A nanobody against an Mrr domain protein

A tyrosine stands on a helix near the start of the target chain, among nonpolar side chains bordered by charged ones. The target is a restriction endonuclease type IV Mrr domain-containing protein from Terribacillus saccharophilus, possibly just one domain of it. All structures and effects on binding described here are computed predictions, not measurements.

Target sequence: MSGHEFEVYLKALFANKGYLVKATPGSGDFGADLIIEKEEKRIAIQAKRYSQPVGVKAVQEVIAVAAMNYYNCTDAWVVSNNTYTKSAVQMAIRTNVQLMDREDLINMILENKSKVSVTL

Starting nanobody: QVQLVESGGGLVQAGGSLRLACIASGRTVSSLDMAWFRQAPGKEREFVAAIIIILDLTYYGESVKGRFTISRDNAKNTVYLQMNRLKPEDTAVYFCAAGEYIPGDFLDPESYDFWGQGTQVTVSS

Predicted complex (target, then binder):
């Protein structure tokens, strides 16, 4: 599984979008894969590169990290190259976790293209 | 240290099909982000299609979506572009491109480090 490679990619992507990217202690399914900052927000991110839709466990993990006093996060996101299960979406809504799916990620990647019309 | 060689170009009637191949050496195609670009005379290089490994993504330019298919054959270390229902406006030199962990803008030719020499596709009416 190229989960670590996906984390490295996202760090570069968010840095290119003007976020300050911070290293986290430890990686993997425990804790945040990234912490990013912009305009007084400190965001815990779980990064999931899966061949199947992302389940509720990813949402649970990012909530736990965002609540840790050490990180002092204001927001929690899950970012994936795939979609999310219905249960993951339902939990994210109830817990105020932001989900970025494949299409959200692609749109963010392409958003800064000057004068390129994005027609959906 | 990555070499790309395109083949499969030629002259074809409108409505016809061609399959381009891009054979890589030096690195496996399973570890590279791979794309096709095309350039018609007097025009800028245009994005056609890509396989972006880290995103598990195939992506197509709007003008070719639904007609062209990009695919990979790891055993032959080759990426293909299947071009169906060809139109005269598809006439161009087609280039294979590759990069490692392309950060973000995979539509931009400058994101790719390695390029083939190109193969001419000509679609007659």
């Amino acid at each position: 599984m190229s989960g670590h490679e996906f984390e490295v990619y996202l760090k570069a992507l968010f840095a290119n979008k003007g976020y300050l990217v911070k290293a986290t202690p430890g990686s993997g399914d425990f804790g945040a894969d990234l912490i990013i900052e912009k305009e007084e927000k400190r965001i815990a991110i779980q990064a999931k590169r899966y061949s199947q839709p992302v389940g509720v466990k990813a949402v649970q993990e990012v909530i736990a990290v965002a609540a840790m006093n050490y990180y002092n996060c204001t927001d929690a996101w899950v970012v994936s190259n795939n979609t999310y299960t219905k249960s993951a979406v339902q939990m994210a809504i109830r817990t105020n976790v932001q989900l970025m799916d494949r299409e959200d990620l692609i749109n963010m990647i392409l958003e800064n293209k000057s004068k390129v019309s994005v027609t959906l | 240290q990555v070499q790309l060689v395109e083949s499969g170009g030629g002259l074809v009637q409108a409505g016809g099909s061609l399959r381009l191949a891009c054979i890589a050496s030096g690195r496996t195609v399973s570890s590279l982000d791979m794309a096709w670009f095309r350039q018609a005379p007097g025009k800028e290089r245009e994005f056609v299609a890509a396989i972006i490994i880290i995103l598990d993504l195939t992506y197509y330019g709007e003008s070719v979506k639904g007609r062209f298919t990009i695919s990979r054959d790891n055993a032959k270390n080759t990426v293909y572009l299947q071009m169906n229902r060809l139109k005269p406006e598809d006439t161009a030199v087609y280039f294979c491109a590759a990069g490692e962990y392309i950060p973000g803008d995979f539509l931009d030719p400058e994101s790719y480090d390695f390029w083939g020499q190109g193969t001419q596709v000509t679609v007659s009416s």

Numbering runs sequentially along each chain, without an antibody scheme. That tyrosine is the target's Tyr9, and it shares the site with Phe6, Leu105, Ile106, Ile109 and Leu110. The nanobody approaches with its CDR2 and CDR3 loops. Every substitution is in the nanobody, and each mutant is compared with its parent, the best design so far.

Consider tyrosine 59 to glutamine, in CDR2, where the ring only grazes the target's Ile106 and Leu110. Predicted affinity falls, and the parent stays. The mutant has no reliable pose, but a polar amide is plausibly a poor neighbor for these greasy side chains.

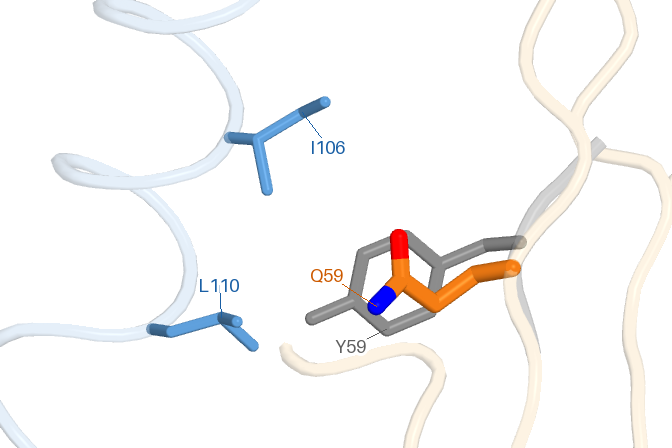
Tyrosine 59 to glutamine near Ile106 and Leu110, with the old side chain gray, the new one orange and target residues blue. Here and below, any dashes link polar atoms that lie close in one sampled model; the text goes by what most predictions agree on, which may be fewer bonds.

Leu55, also in CDR2, rests against the target's Tyr9, Leu105 and Ile109, and its backbone hydrogen-bonds to Arg102. With leucine 55 to lysine, the predicted interaction is severely undermined, and the parent is kept. No dependable pose emerges. Burying a charge in this nonpolar patch, near an arginine, would probably be costly.

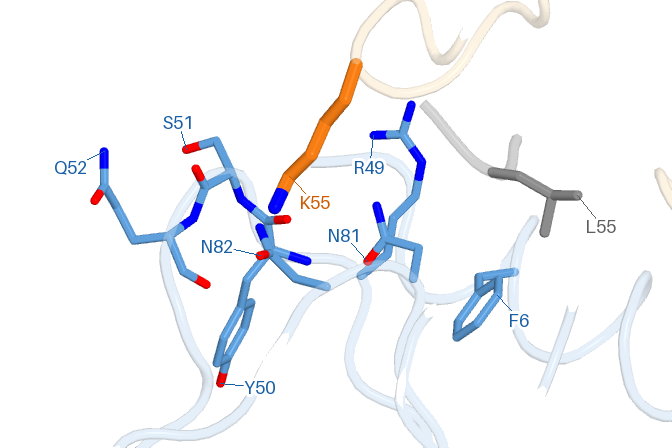
Leucine 55 to lysine, laid onto the earlier pose, with target residues including Phe6, Arg49 and Asn81.

The next mutant pairs leucine 55 to asparagine, at that same patch, with isoleucine 102 to valine, at a CDR3 residue that brushes the target's Tyr9. Per the model, the pair probably impairs recognition greatly, so it is dropped. The pose is uncertain. Lost nonpolar contact at 55 would fit the lysine result, though the valine may contribute.

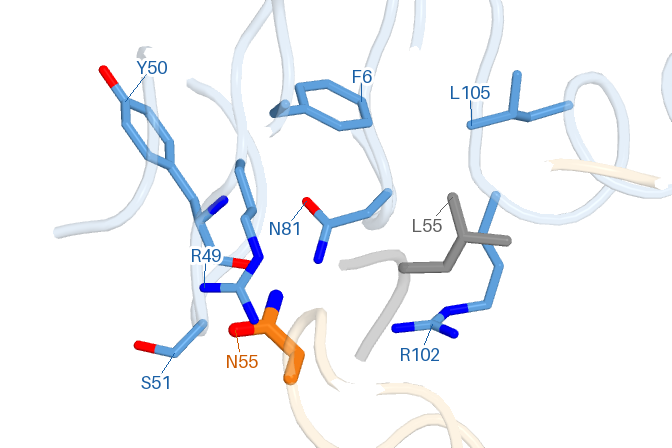
Leucine 55 to asparagine, laid onto the earlier pose, near target residues including Phe6, Arg102 and Leu105.

Aspartate 56 to isoleucine alters a CDR2 residue whose backbone hydrogen-bonds to the target's Arg102. The prediction is for weaker binding, and the parent stands. There is no trustworthy pose to inspect, but aspartate may support the loop's turn or complement the arginine's charge in ways isoleucine cannot.

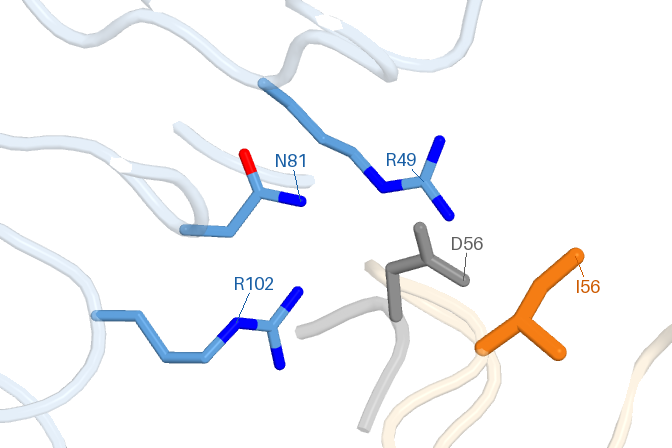
Aspartate 56 to isoleucine, laid onto the earlier pose, near the target's Arg49, Asn81 and Arg102.

If tyrosine 59 to tryptophan enlarges the ring that grazes the target's Ile106 and Leu110, the nanobody will likely bind about as before, so the parent is retained. The tryptophan lies against the target's Ile109, Leu110 and Val118, and the nanobody's Ile53 gains contact with Met1. An aromatic ring seems acceptable here, but the added contacts bring no clear benefit.

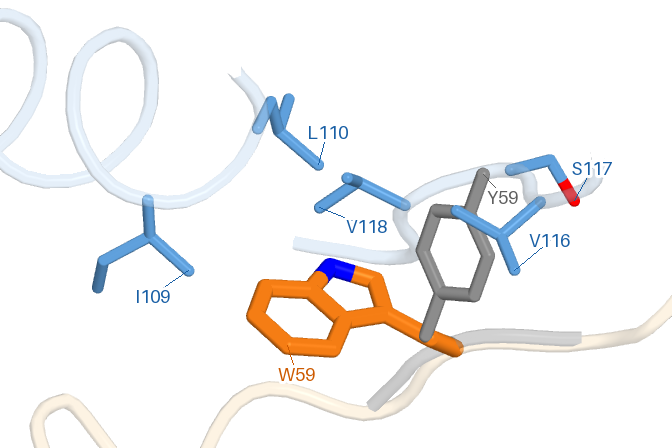
Tyrosine 59 to tryptophan, with the old binder laid onto the new pose, near the target's Ile109, Leu110 and Val118.

In CDR3, Tyr101 touches and hydrogen-bonds to the target's Glu5, while Asp108 has no steady partner. Following tyrosine 101 to lysine and aspartate 108 to glutamate, the nanobody is expected to bind more tightly, and this mutant becomes the parent. Lys101 forms a salt bridge with Glu5, Glu108 reaches the target's Lys113, and the nanobody's Lys101, Ile53 and Ile54 all touch Met1. Both new side chains meet opposite charges, which may explain the gain, but neither is tested alone.

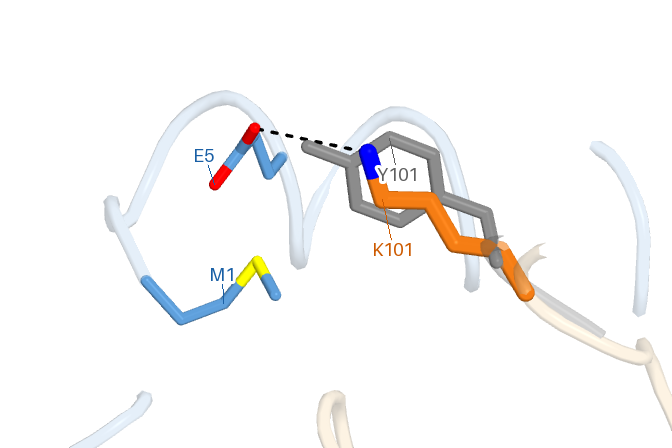
Tyrosine 101 to lysine beside the target's Met1 and Glu5.

Consider aspartate 105 to proline, in CDR3. The aspartate starts out in a salt bridge with the target's Lys113, but in this parent it only skims Lys113 and Ile109. Predicted affinity rises, and the proline is carried forward. It settles against the target's Asn112, Lys113 and Ser114, while the nanobody's Ile102 and the backbone of its Ser111 engage Lys115. Proline restricts the backbone and may hold CDR3 in a shape suited to this stretch.

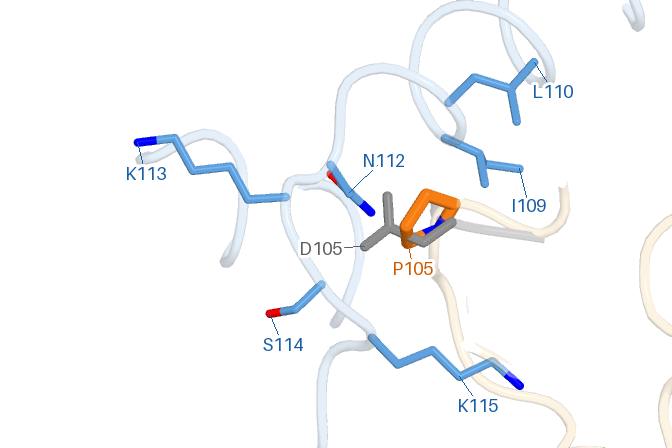
Aspartate 105 to proline, with the old binder laid onto the new pose, near the target's Asn112, Lys113, Ser114 and Lys115.

Ile102 now leans on the target's Lys115, and its CDR3 neighbor Pro103 on Tyr9, Ala12 and Leu13. Owing to isoleucine 102 to valine and proline 103 to isoleucine, the modelled interaction is badly weakened, and neither is kept. Val102 scarcely reaches the target's Tyr9. Ile103 keeps Tyr9 and Ala12, trades Leu13 for Val118 and makes a backbone hydrogen bond with Val116, while the nanobody's Lys101 loses its salt bridge. The loop may have lost a useful shape, through either substitution.

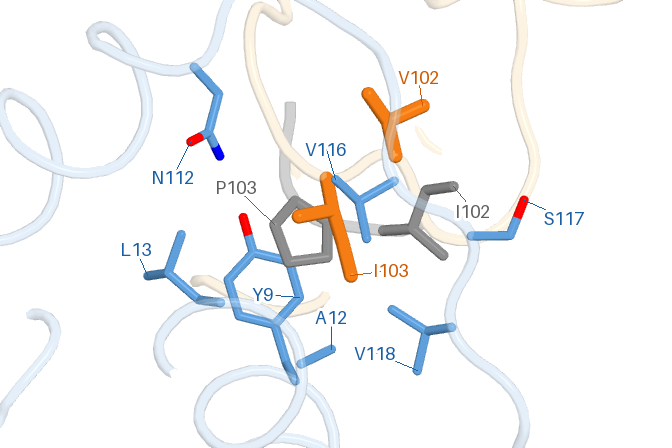
Proline 103 to isoleucine and isoleucine 102 to valine, with target residues including Tyr9, Ala12, Leu13 and Val118.

Leucine 55 to phenylalanine replaces a residue that now touches the target's Ile109 and hydrogen-bonds through its backbone to Asn81. According to the model, this probably harms recognition greatly, and the parent remains. No reliable pose is found. The ring is nonpolar, so the difficulty may be its fit in this arrangement of the loop.

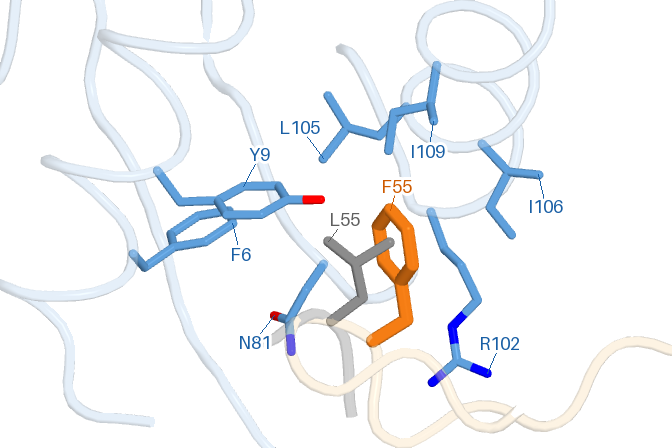
Leucine 55 to phenylalanine among target residues including Phe6, Tyr9, Leu105 and Ile109.

Proline 103 to tyrosine comes with leucine 107 to phenylalanine. These CDR3 residues cover the target's Tyr9, Ala12 and Leu13, and its Leu110, respectively. The predicted affinity is sharply down, so the mutant is set aside. Without a credible pose, crowding by either ring is only a guess, though this is again a loss that involves removing Pro103.

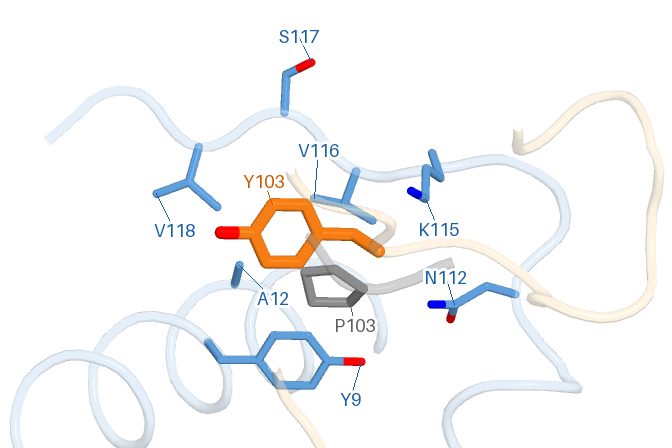
Proline 103 to tyrosine, laid onto the earlier pose, near target residues including Tyr9 and Ala12.

In CDR2, Ile54 contacts the target's Met1, Glu5, Phe6 and Tyr9, with a backbone hydrogen bond to Arg49, and Tyr59 touches Ile106. Given isoleucine 54 to alanine and tyrosine 59 to phenylalanine, the nanobody will likely bind much worse, and the parent holds. Ala54 retains only Glu5 and Arg49, while Phe59 meets Ile106, Ile109 and Leu110. The pose shifts, and the nanobody's Leu55, Ile102 and Pro103 lose contacts as others form. The missing bulk at 54 is the likelier cause, since 59 tolerates another aromatic ring.

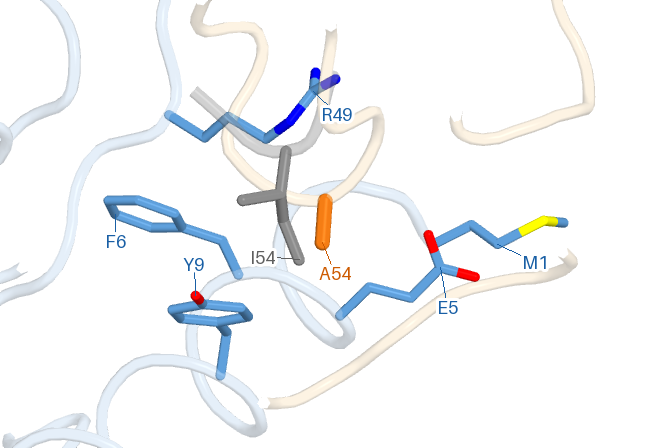
Isoleucine 54 to alanine beside the target's Met1, Glu5, Phe6, Tyr9 and Arg49.

Ile52 in CDR2 has no steady partner, whereas Pro105 lies along the target's Asn112, Lys113 and Ser114. Following isoleucine 52 to leucine and proline 105 to aspartate, binding is expected to be far looser, and both are discarded. Leu52 still has no stable contact, and Asp105 forms a salt bridge with Lys113. The pose moves, and CDR2 gives up its hydrogen bonds to the target's Arg49 while gaining one to Arg102. The loss fits the earlier benefit of proline, although Leu52 could also disturb CDR2.

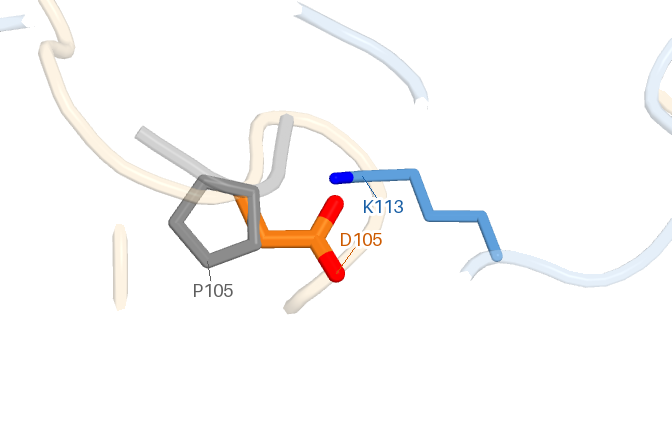
Proline 105 to aspartate, with the old binder laid onto the new pose, beside the target's Lys113.

Consider aspartate 33 to glutamate together with isoleucine 53 to leucine. Asp33, in CDR1, makes no lasting contact, and the backbone of Ile53, in CDR2, hydrogen-bonds to the target's Arg49. Predicted affinity drops steeply, leaving the parent in place. The pose is unresolved, and the known contacts do not explain why such conservative substitutions cost so much.

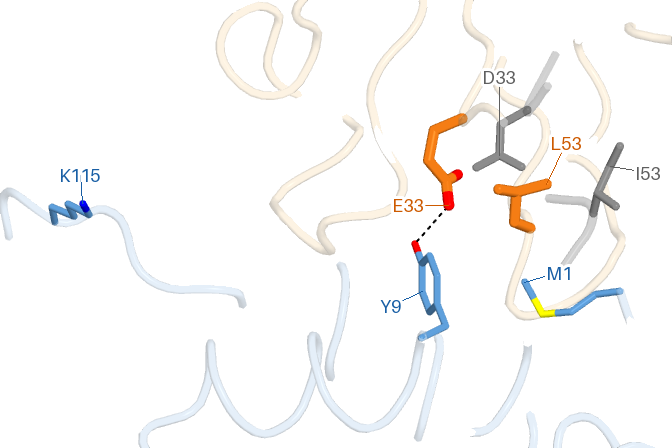
Isoleucine 53 to leucine and aspartate 33 to glutamate, with the target's Met1, Tyr9 and Lys115.

Leucine 55 to tyrosine returns to the residue touching the target's Ile109 and Asn81. As a result, the computed interaction is strongly undermined, and the parent is unchanged. No convincing pose appears. Like phenylalanine, tyrosine may fit poorly with the loop arranged this way, and it adds a hydroxyl that needs a partner.

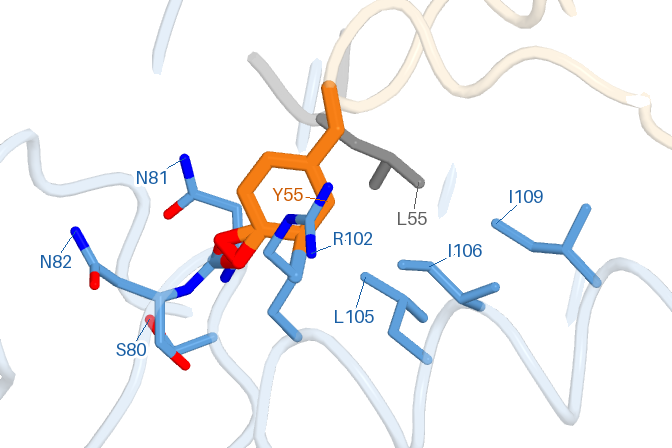
Leucine 55 to tyrosine among target residues including Asn81, Arg102, Leu105 and Ile109.

Isoleucine 53 to tryptophan joins leucine 55 to phenylalanine, replacing the residues that contact the target's Arg49, and its Asn81 and Ile109, respectively. Per the model, the pair probably enhances recognition, and it becomes the parent. In a shifted pose, Trp53 covers the target's Met1, Glu5 and Tyr9. Phe55 nestles among Phe6, Asn81, Arg102, Leu105 and Ile106, with a backbone hydrogen bond to Arg102. The nanobody's Ile54 lets go of Glu5 and Arg49 and gains Ile109. Since Phe55 alone is strongly unfavorable, Trp53 may reposition the loop so that the ring fits, though Trp53 is never tested alone.

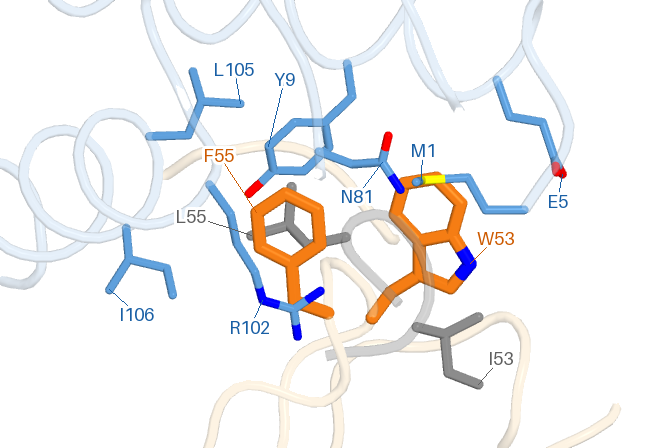
Leucine 55 to phenylalanine and isoleucine 53 to tryptophan, with target residues including Met1, Tyr9, Arg102 and Leu105.

This mutant is the best overall, carrying Trp53, Phe55, Lys101, Pro105 and Glu108. It is predicted to bind far better than the starting nanobody, with moderate confidence in its modelled interface.

Final nanobody: QVQLVESGGGLVQAGGSLRLACIASGRTVSSLDMAWFRQAPGKEREFVAAIIWIFDLTYYGESVKGRFTISRDNAKNTVYLQMNRLKPEDTAVYFCAAGEKIPGPFLEPESYDFWGQGTQVTVSS

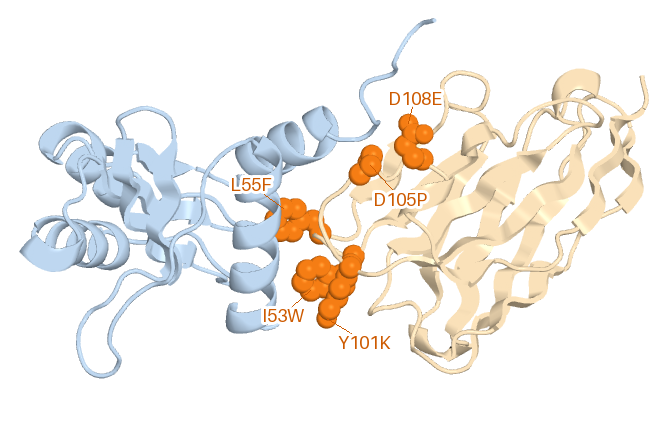
The whole final complex, with the target pale blue, the nanobody pale orange and side chains that differ from the start as orange spheres.

The predictions favor a nonpolar CDR2 surface, with Trp53, Ile54 and Phe55 spread over the target's Met1, Phe6, Tyr9 and the helix from Arg102 to Ile109. Leu57 and an aromatic residue at 59 extend that cover toward the target's Leu110. In CDR3, they favor a positive side chain at 101 facing the target's Glu5, Pro103 against Tyr9, and Pro105, Phe106, Leu107 and Glu108 along the target's Lys113 to Lys115, partly through backbone hydrogen bonds.

They disfavor lysine at 55, an aromatic ring there without Trp53, glutamine at 59, isoleucine at 56 and aspartate in place of Pro105. Less certainly, because the evidence comes from paired substitutions, they also argue against asparagine at 55, shrinking Ile54 or Ile102, and replacing Pro103.